The target was a LamG domain-containing protein from a Desulfobacterales bacterium, possibly a single domain of it: MRLRRHPPLRSPFPKPLKQPLLHPALYDPSCVLALLSQRDNKWYDFSGNDNHGALNNAVFTSKGRFGPAIYFDGNDYIVQISHHASLIPVNISYEFWIYPINLGTGGQDIFAKRNDSNVGSILIDVPDQDDIYHFFYVDGSWYNVRIPYENNVWQHIVGSYDGETIKVYRNGASPSTNTSPTGDLNTETTDLYIGGDSRSAGGLNFNGFLDSFFLYNRALTFEEVKRNYALGQII

The starting binder was a nanobody of 115 residues: QVQLQESGGGLVQAGGSLRLSCAVSGISVSTAISYWYRQAPGKQRELVAIIRPSGSTYYADSAKGRFTISRDNTKNTVYLQMDNLKPEDTAVYYCNAYHDPVHYWGQGTQVTVSS

In silico complex, binder last:
Amino acid sequence: MRLRRHPPLRSPFPKPLKQPLLHPALYDPSCVLALLSQRDNKWYDFSGNDNHGALNNAVFTSKGRFGPAIYFDGNDYIVQISHHASLIPVNISYEFWIYPINLGTGGQDIFAKRNDSNVGSILIDVPDQDDIYHFFYVDGSWYNVRIPYENNVWQHIVGSYDGETIKVYRNGASPSTNTSPTGDLNTETTDLYIGGDSRSAGGLNFNGFLDSFFLYNRALTFEEVKRNYALGQII
Amino acid sequence: QVQLQESGGGLVQAGGSLRLSCAVSGISVSTAISYWYRQAPGKQRELVAIIRPSGSTYYADSAKGRFTISRDNTKNTVYLQMDNLKPEDTAVYYCNAYHDPVHYWGQGTQVTVSS
């Protein structure tokens, strides 16, 4: 029987991670995806939902924010997570650390869950050279929040939707918001892609590093976002 | 149904010129961000130029001063005028139009520059 490196979120005695403090998501029953480190040649899901990321050429490197991180080459390095019901919550948050190398070179997808007819749930894209666009699909339309980025710097990103408001946070600061959507986040059964999009022709994918990727089935509060950012500052 | 069709590629001697066209249907080029990319054999696809709805443009360093992106809203067509061509410009050229949040691709047109 193979022992897991990280116990399920409901365990009272979680196993240690590579850092001295465990991330609060690992004790949060709303966490449905927790991609921290490599195990069994996958970006392993420590949430207990078995939503592991298959590495399609993407590789681990020692240059991570918290030790090993996953590297994307801007071309065909992607991570693919097979669809599962836990990945279609109606209220959601995502959280990660990102080190972009050359964002703003046109048409780079960072994170996508959408089908070939452009119906989905979440998309993070850099269509031009100015901002990262965080898209949420609600009631038949994509709504977005735009947030600045800096290449060659580790940055903490949280995006959330609570049924009324999109909020996107950078580095624990007050969020950028969009209150136009109303209703549940669309539930879509396509696979989840990180570092690219299933519809990309290649060569227009994210180039850089990601570390500590989480998905929650609720909207995190600003206090939780600030706490999580502060924990990442301590190493 | 959105379609992009490139044309105007071909063989040209070094120092020569070509004009590429991208005929667009199903969306308006006046409201899209439009791009030209190129891909040489064995290389990654690279951005060449952008034209935005505002009419503002961007050029990669390899294209500055030699290439001009433009569009004709009445013909719903995006252009790349390529002057002073060099052998290293040899590639398949792709147009792309972004109409939030979707990128649409053409099939590409071959440009070959002989030395």

The site spanned a set of target strands and their surrounding loops. The strands offered hydrophobic Leu123, Phe135 and Trp142 alongside charged Arg114, Asp125 and Arg146. The loops included an acidic stretch from Pro127 to Asp130 and glycine-rich segments around Gly106 and Gly202. Numbering runs sequentially along each chain, without an antibody scheme. All structures and outcomes were computed rather than measured, with each mutation's effect inferred from a model's assessment of the predicted interface.

We begin in the binder's CDR3, with Pro101→Arg and His103→Asp. The proline had rested against the target's Asn118, Leu123, Phe135 and Trp142, its backbone hydrogen-bonded to Arg114, while the histidine touched target Gly107. The predicted effect on binding was strongly unfavorable, so the starting design remained the running best. The variant could not be placed reliably. A charge pushed into a hydrophobic patch was a plausible cause, though either mutation could have contributed.

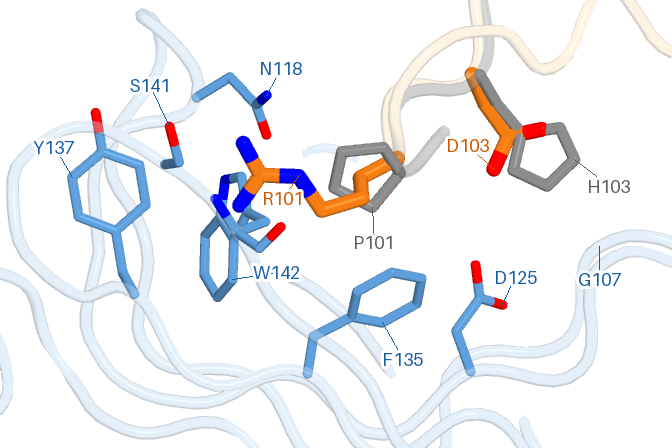
Pro101→Arg and His103→Asp are overlaid on the earlier pose, with old side chains gray, new ones orange, and target residues including Gly107, Phe135 and Trp142 blue. The close-ups each come from a single predicted structure, whose polar contacts are dashed; the discussion ignores those that don't recur across predictions.

Tyr98→Asn changed a CDR3 residue that had hydrogen-bonded to target Asp125 and leaned on Pro127. This mutation was predicted to weaken binding and was dropped. No dependable pose emerged, but asparagine was probably too short to replace the ring and its hydroxyl.

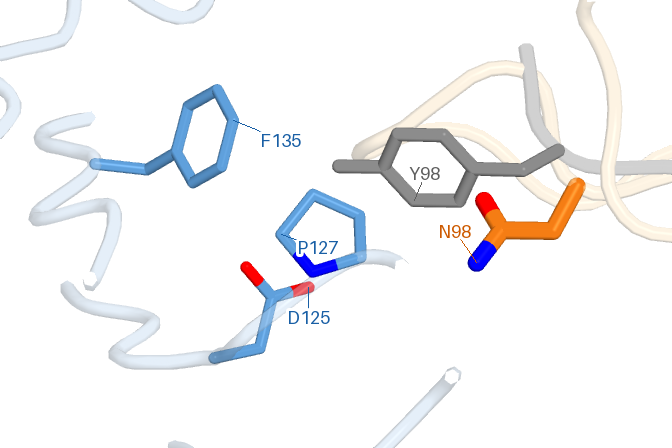
Tyr98→Asn is shown with target Asp125, Pro127 and Phe135.

In CDR1, Tyr35→Leu replaced a side chain that hydrogen-bonded to the backbone of target Pro127. If this mutation were made, the model suggested, binding would probably be about the same, and the tyrosine stayed. Leucine only grazed target Gly106 and Pro127. Binder Arg52 lost some contacts while binder Ile50 gained one with target Asp128, which perhaps offset the losses.

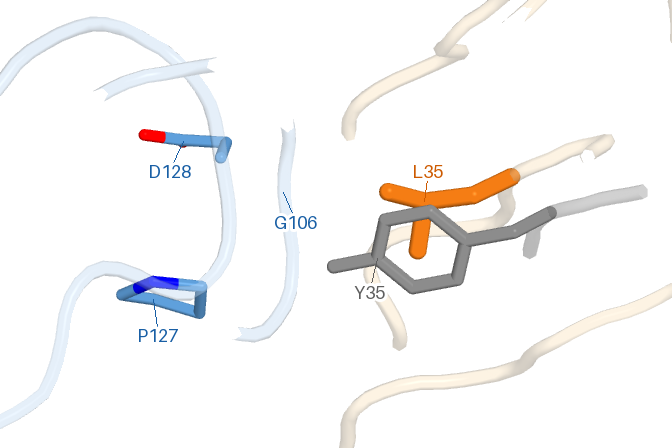
Tyr35→Leu is shown with target Gly106, Pro127 and Asp128.

Also in CDR1 came Ile33→Arg, where isoleucine had lain against target Asp128. The computed effect was favorable for binding, and this variant became the running best. Arginine kept that contact, adding a salt bridge to Asp128 and a hydrogen bond to target Tyr133. Giving the acidic loop a positive partner apparently outweighed the nearness of the target's own Arg146.

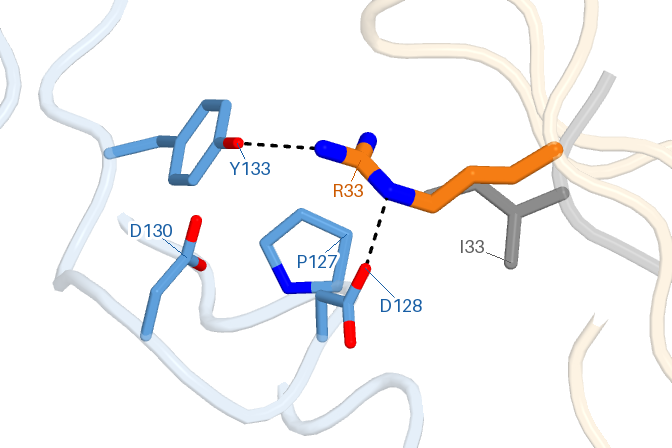
Ile33→Arg appears beside target Asp128, Asp130 and Tyr133.

Arg33→Glu then reversed the charge of the residue paired with target Asp128. In the prediction it greatly weakened binding, so arginine was retained. There was no trustworthy pose to inspect, but repulsion between glutamate and the acidic loop was the likely explanation.

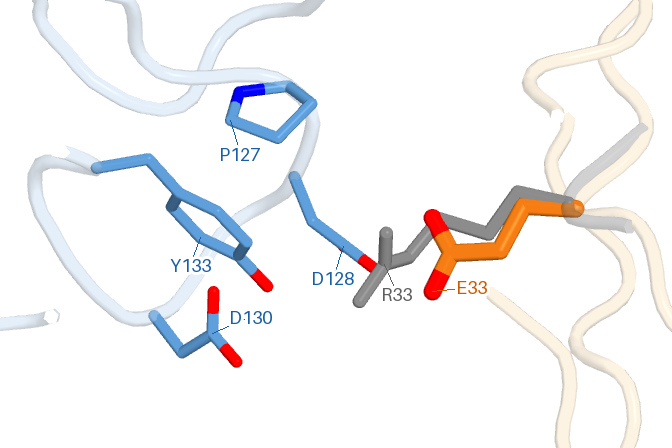
Arg33→Glu is overlaid on the earlier pose beside target Asp128, Asp130 and Tyr133.

The next variant combined Asp100→Leu and His103→Met in CDR3. The aspartate had contacted target Phe135, and the histidine by now only brushed Gly107 and Pro127. With both mutations, binding was expected to be compromised, and neither was kept. Leucine spread across target Asp125, Pro127, Tyr133 and Phe135, while methionine scarcely reached Asn118. The binder also shifted, and its Arg33 lost its packing against target Asp128. The added hydrophobic contact may have come at the price of covering a charged group and disturbing the fit nearby.

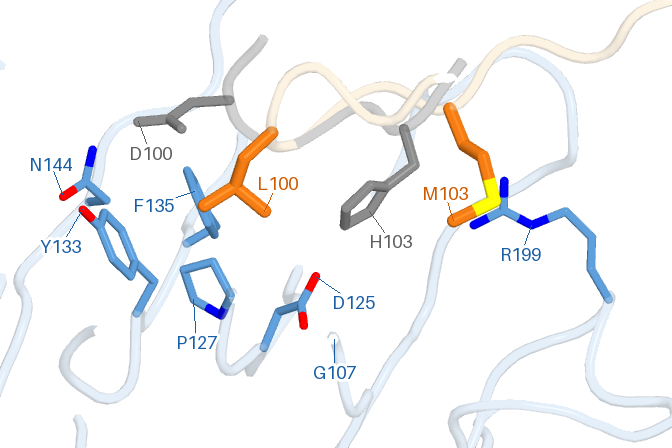
Asp100→Leu and His103→Met appear with target Gly107, Asp125, Pro127, Tyr133 and Phe135.

Asp100→Glu and His103→Arg revisited those positions, starting again from the contact with target Phe135 and the light touch on Gly107 and Pro127. The modelled effect on binding was favorable, and both mutations joined Arg33 in the running best. Glutamate stayed against Phe135 while forming a hydrogen bond with target Asn144 and a salt bridge with Arg146; arginine settled against Gly107. Glutamate's extra methylene plausibly brought its charge within reach of those partners, though this variant could not apportion the credit.

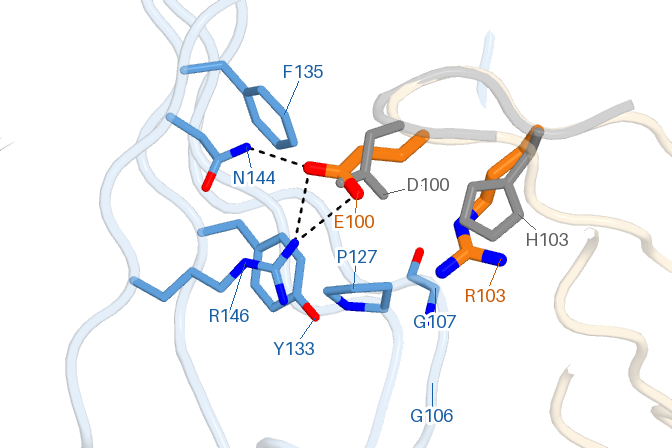
Asp100→Glu and His103→Arg appear with target Gly107, Phe135, Asn144 and Arg146.

Arg33→Phe and Pro101→Phe put aromatic rings in CDR1 and CDR3. Arginine had been salt-bridged to target Asp128, and proline nestled among Leu123, Phe135 and Trp142. The pair was predicted to weaken binding sharply and was discarded. Without a credible pose, one could only suspect the lost charge pairing, crowding of the hydrophobic patch, or both.

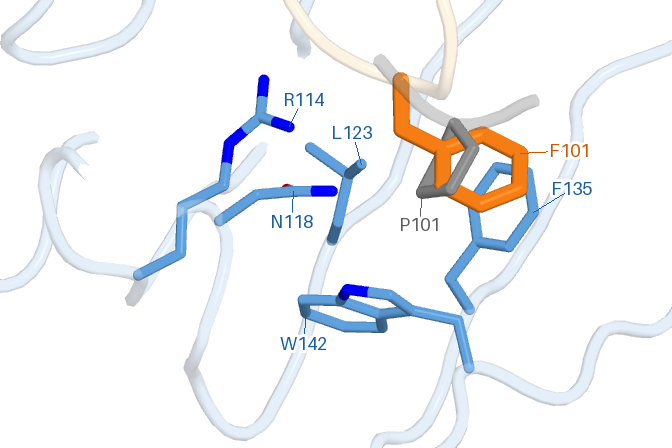
Pro101→Phe is drawn with target Arg114, Leu123, Phe135 and Trp142.

Tyr98→Phe removed just the hydroxyl from the CDR3 tyrosine that met target Asp125 and Pro127. Were it made, binding would be expected to suffer, so the running best stood. The ring still lay against Pro127, but the hydrogen bond to Asp125 was gone. Together with the asparagine variant, this suggested that the position needed a hydrogen-bond donor held at tyrosine's reach.

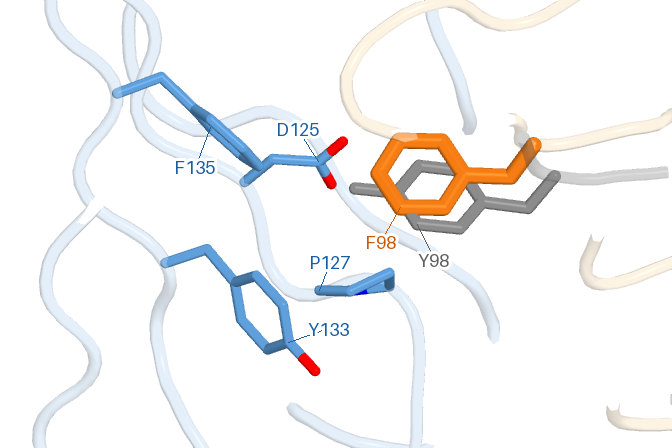
Tyr98→Phe is drawn with target Asp125, Pro127, Tyr133 and Phe135.

Glu100→Phe and Arg103→Leu exchanged two CDR3 charges for hydrophobic groups. Glutamate had engaged target Phe135, Asn144 and Arg146, and arginine had touched Gly107. The computed effect on binding was highly unfavorable, and the variant was set aside. Its placement was too uncertain to read contacts from, but phenylalanine could not have kept the salt bridge. As with leucine and methionine earlier, a hydrophobic pair seemed ill suited to this partly polar surface.

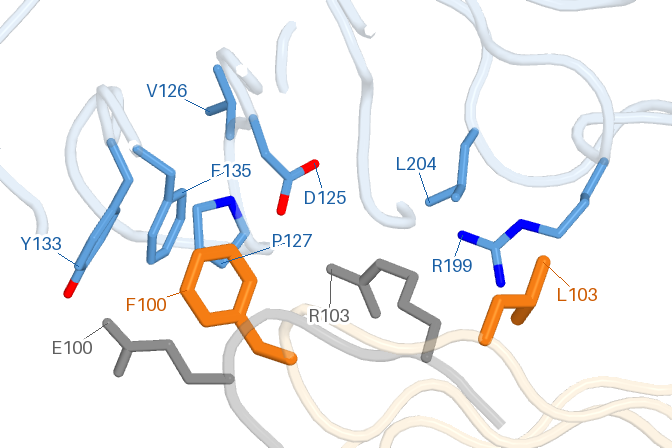
Glu100→Phe and Arg103→Leu are shown with target Asp125, Pro127, Tyr133, Phe135 and Leu204.

Arg33→Glu came up again, now alongside Glu100 and Arg103, with the CDR1 arginine still paired to target Asp128. It weakened predicted binding severely and was rejected. This time a pose was available, showing glutamate near the like charge of target Asp130. Binder Tyr35, Tyr37 and Leu47 traded earlier contacts for ones with target Asp128, consistent with repulsion rearranging the interface.

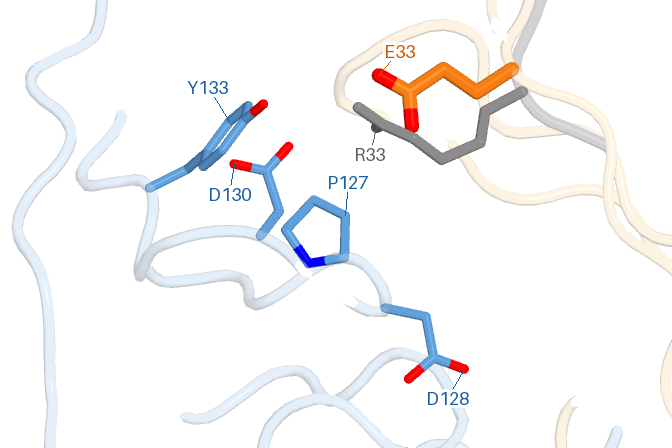
Arg33→Glu is shown with target Pro127, Asp128, Asp130 and Tyr133.

Another variant paired Ser54→Asp in CDR2 with Arg103→His, restoring the original CDR3 residue there. Serine had made no lasting contact with the target, and arginine had rested on target Gly107. With these mutations, binding would probably be improved, according to the model, and the variant became the running best.

Asp54 likewise found no steady partner. His103 formed a backbone-to-backbone hydrogen bond with target Ala201 and lay along Gly202 and Gly203. Elsewhere in the binder, Arg33 gained a salt bridge to target Asp130, Val102 reached target Ala201, and Tyr37 moved its hydrogen bond from the backbone of target Gly106 to that of Gly107. A subtle reseating may have helped, but histidine had sat differently in earlier designs, and the contacts did not explain what part Asp54 played.

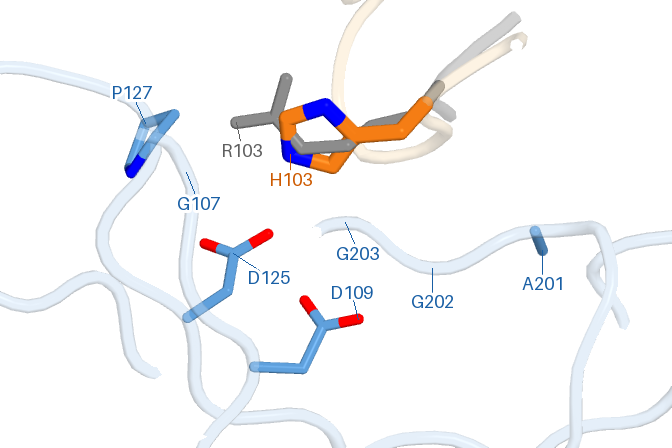
Arg103→His appears with target Gly107, Ala201, Gly202 and Gly203.

Ile50→Leu in CDR2 came with Glu100→Asn in CDR3. Isoleucine had contacted target Asp128, while glutamate lay against Tyr133 and Phe135 and paired with Arg146. The predicted effect was unfavorable for binding, and neither was carried forward. Leucine preserved the Asp128 contact, but asparagine retained only Phe135, and binder Tyr37 lost its bond to target Gly107. The missing salt bridge was a reasonable suspect, although the leucine could not be cleared.

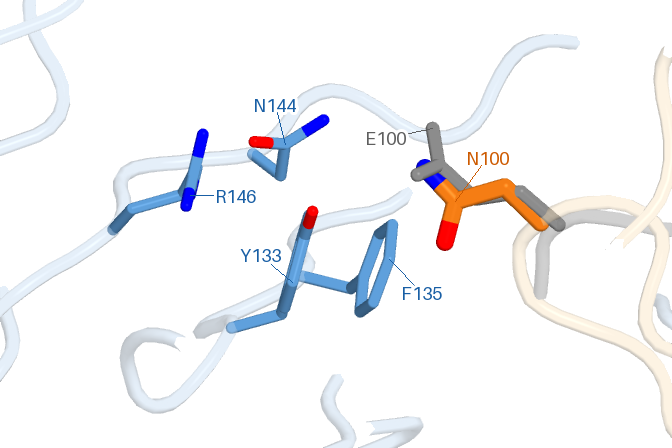
Glu100→Asn appears with target Tyr133, Phe135, Asn144 and Arg146.

Pro101→Trp and His103→Asn altered the CDR3 residues lying on the target's hydrophobic patch and its Ala201 loop, respectively. Together they were computed to weaken binding greatly, leaving the running best unchanged. Both backbone hydrogen bonds survived, and asparagine added a bond to the backbone of target Gly203. Tryptophan, however, kept target Phe135 and Trp142 without reaching Leu123, binder Glu100 lost contact with target Tyr133, and contacts around target Gly106 were reshuffled. Replacing compact, rigid proline may have spoiled the fit, though the contacts only partly explained so large a drop.

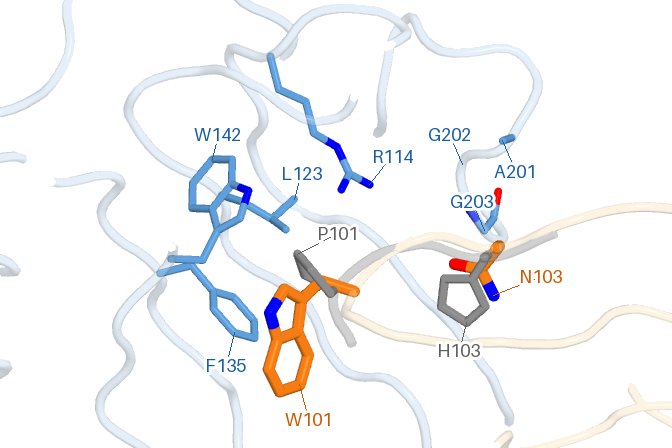
Pro101→Trp and His103→Asn are drawn with target Arg114, Leu123, Phe135, Trp142, Ala201 and Gly203.

The best design overall thus carried Ile33→Arg, Ser54→Asp and Asp100→Glu: QVQLQESGGGLVQAGGSLRLSCAVSGISVSTARSYWYRQAPGKQRELVAIIRPDGSTYYADSAKGRFTISRDNTKNTVYLQMDNLKPEDTAVYYCNAYHEPVHYWGQGTQVTVSS

Its predicted binding was far better than that of the starting design, with moderate confidence in the modelled interface.

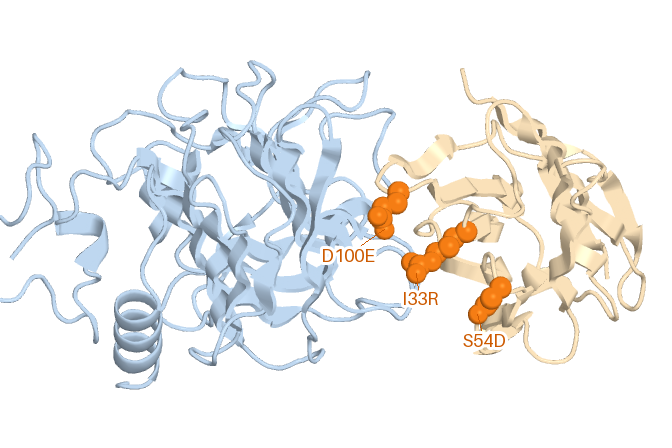
The whole final complex shows the target in pale blue and the binder in pale orange, with side chains that differ from the start as orange spheres.

So what did this target want from a binder? The predictions favored matching charges locally: arginine at binder position 33 facing target Asp128 and Asp130, and glutamate at 100 reaching target Arg146. They favored tyrosine at 98, with its hydroxyl on target Asp125, and compact proline at 101 against target Leu123, Phe135 and Trp142. Histidine at 103, lying along a glycine-rich target loop, was preferred in company with Asp54. The evidence was most direct for positions 33 and 98, since 54, 100, 101 and 103 changed only in pairs. Position 35 tolerated leucine, while the binder's framework contacts, including Tyr37, Leu47 and Trp105, went untested. The predictions argued against an acid at 33, losing the hydroxyl at 98, bulky replacements at 101, and hydrophobic pairs at 100 and 103.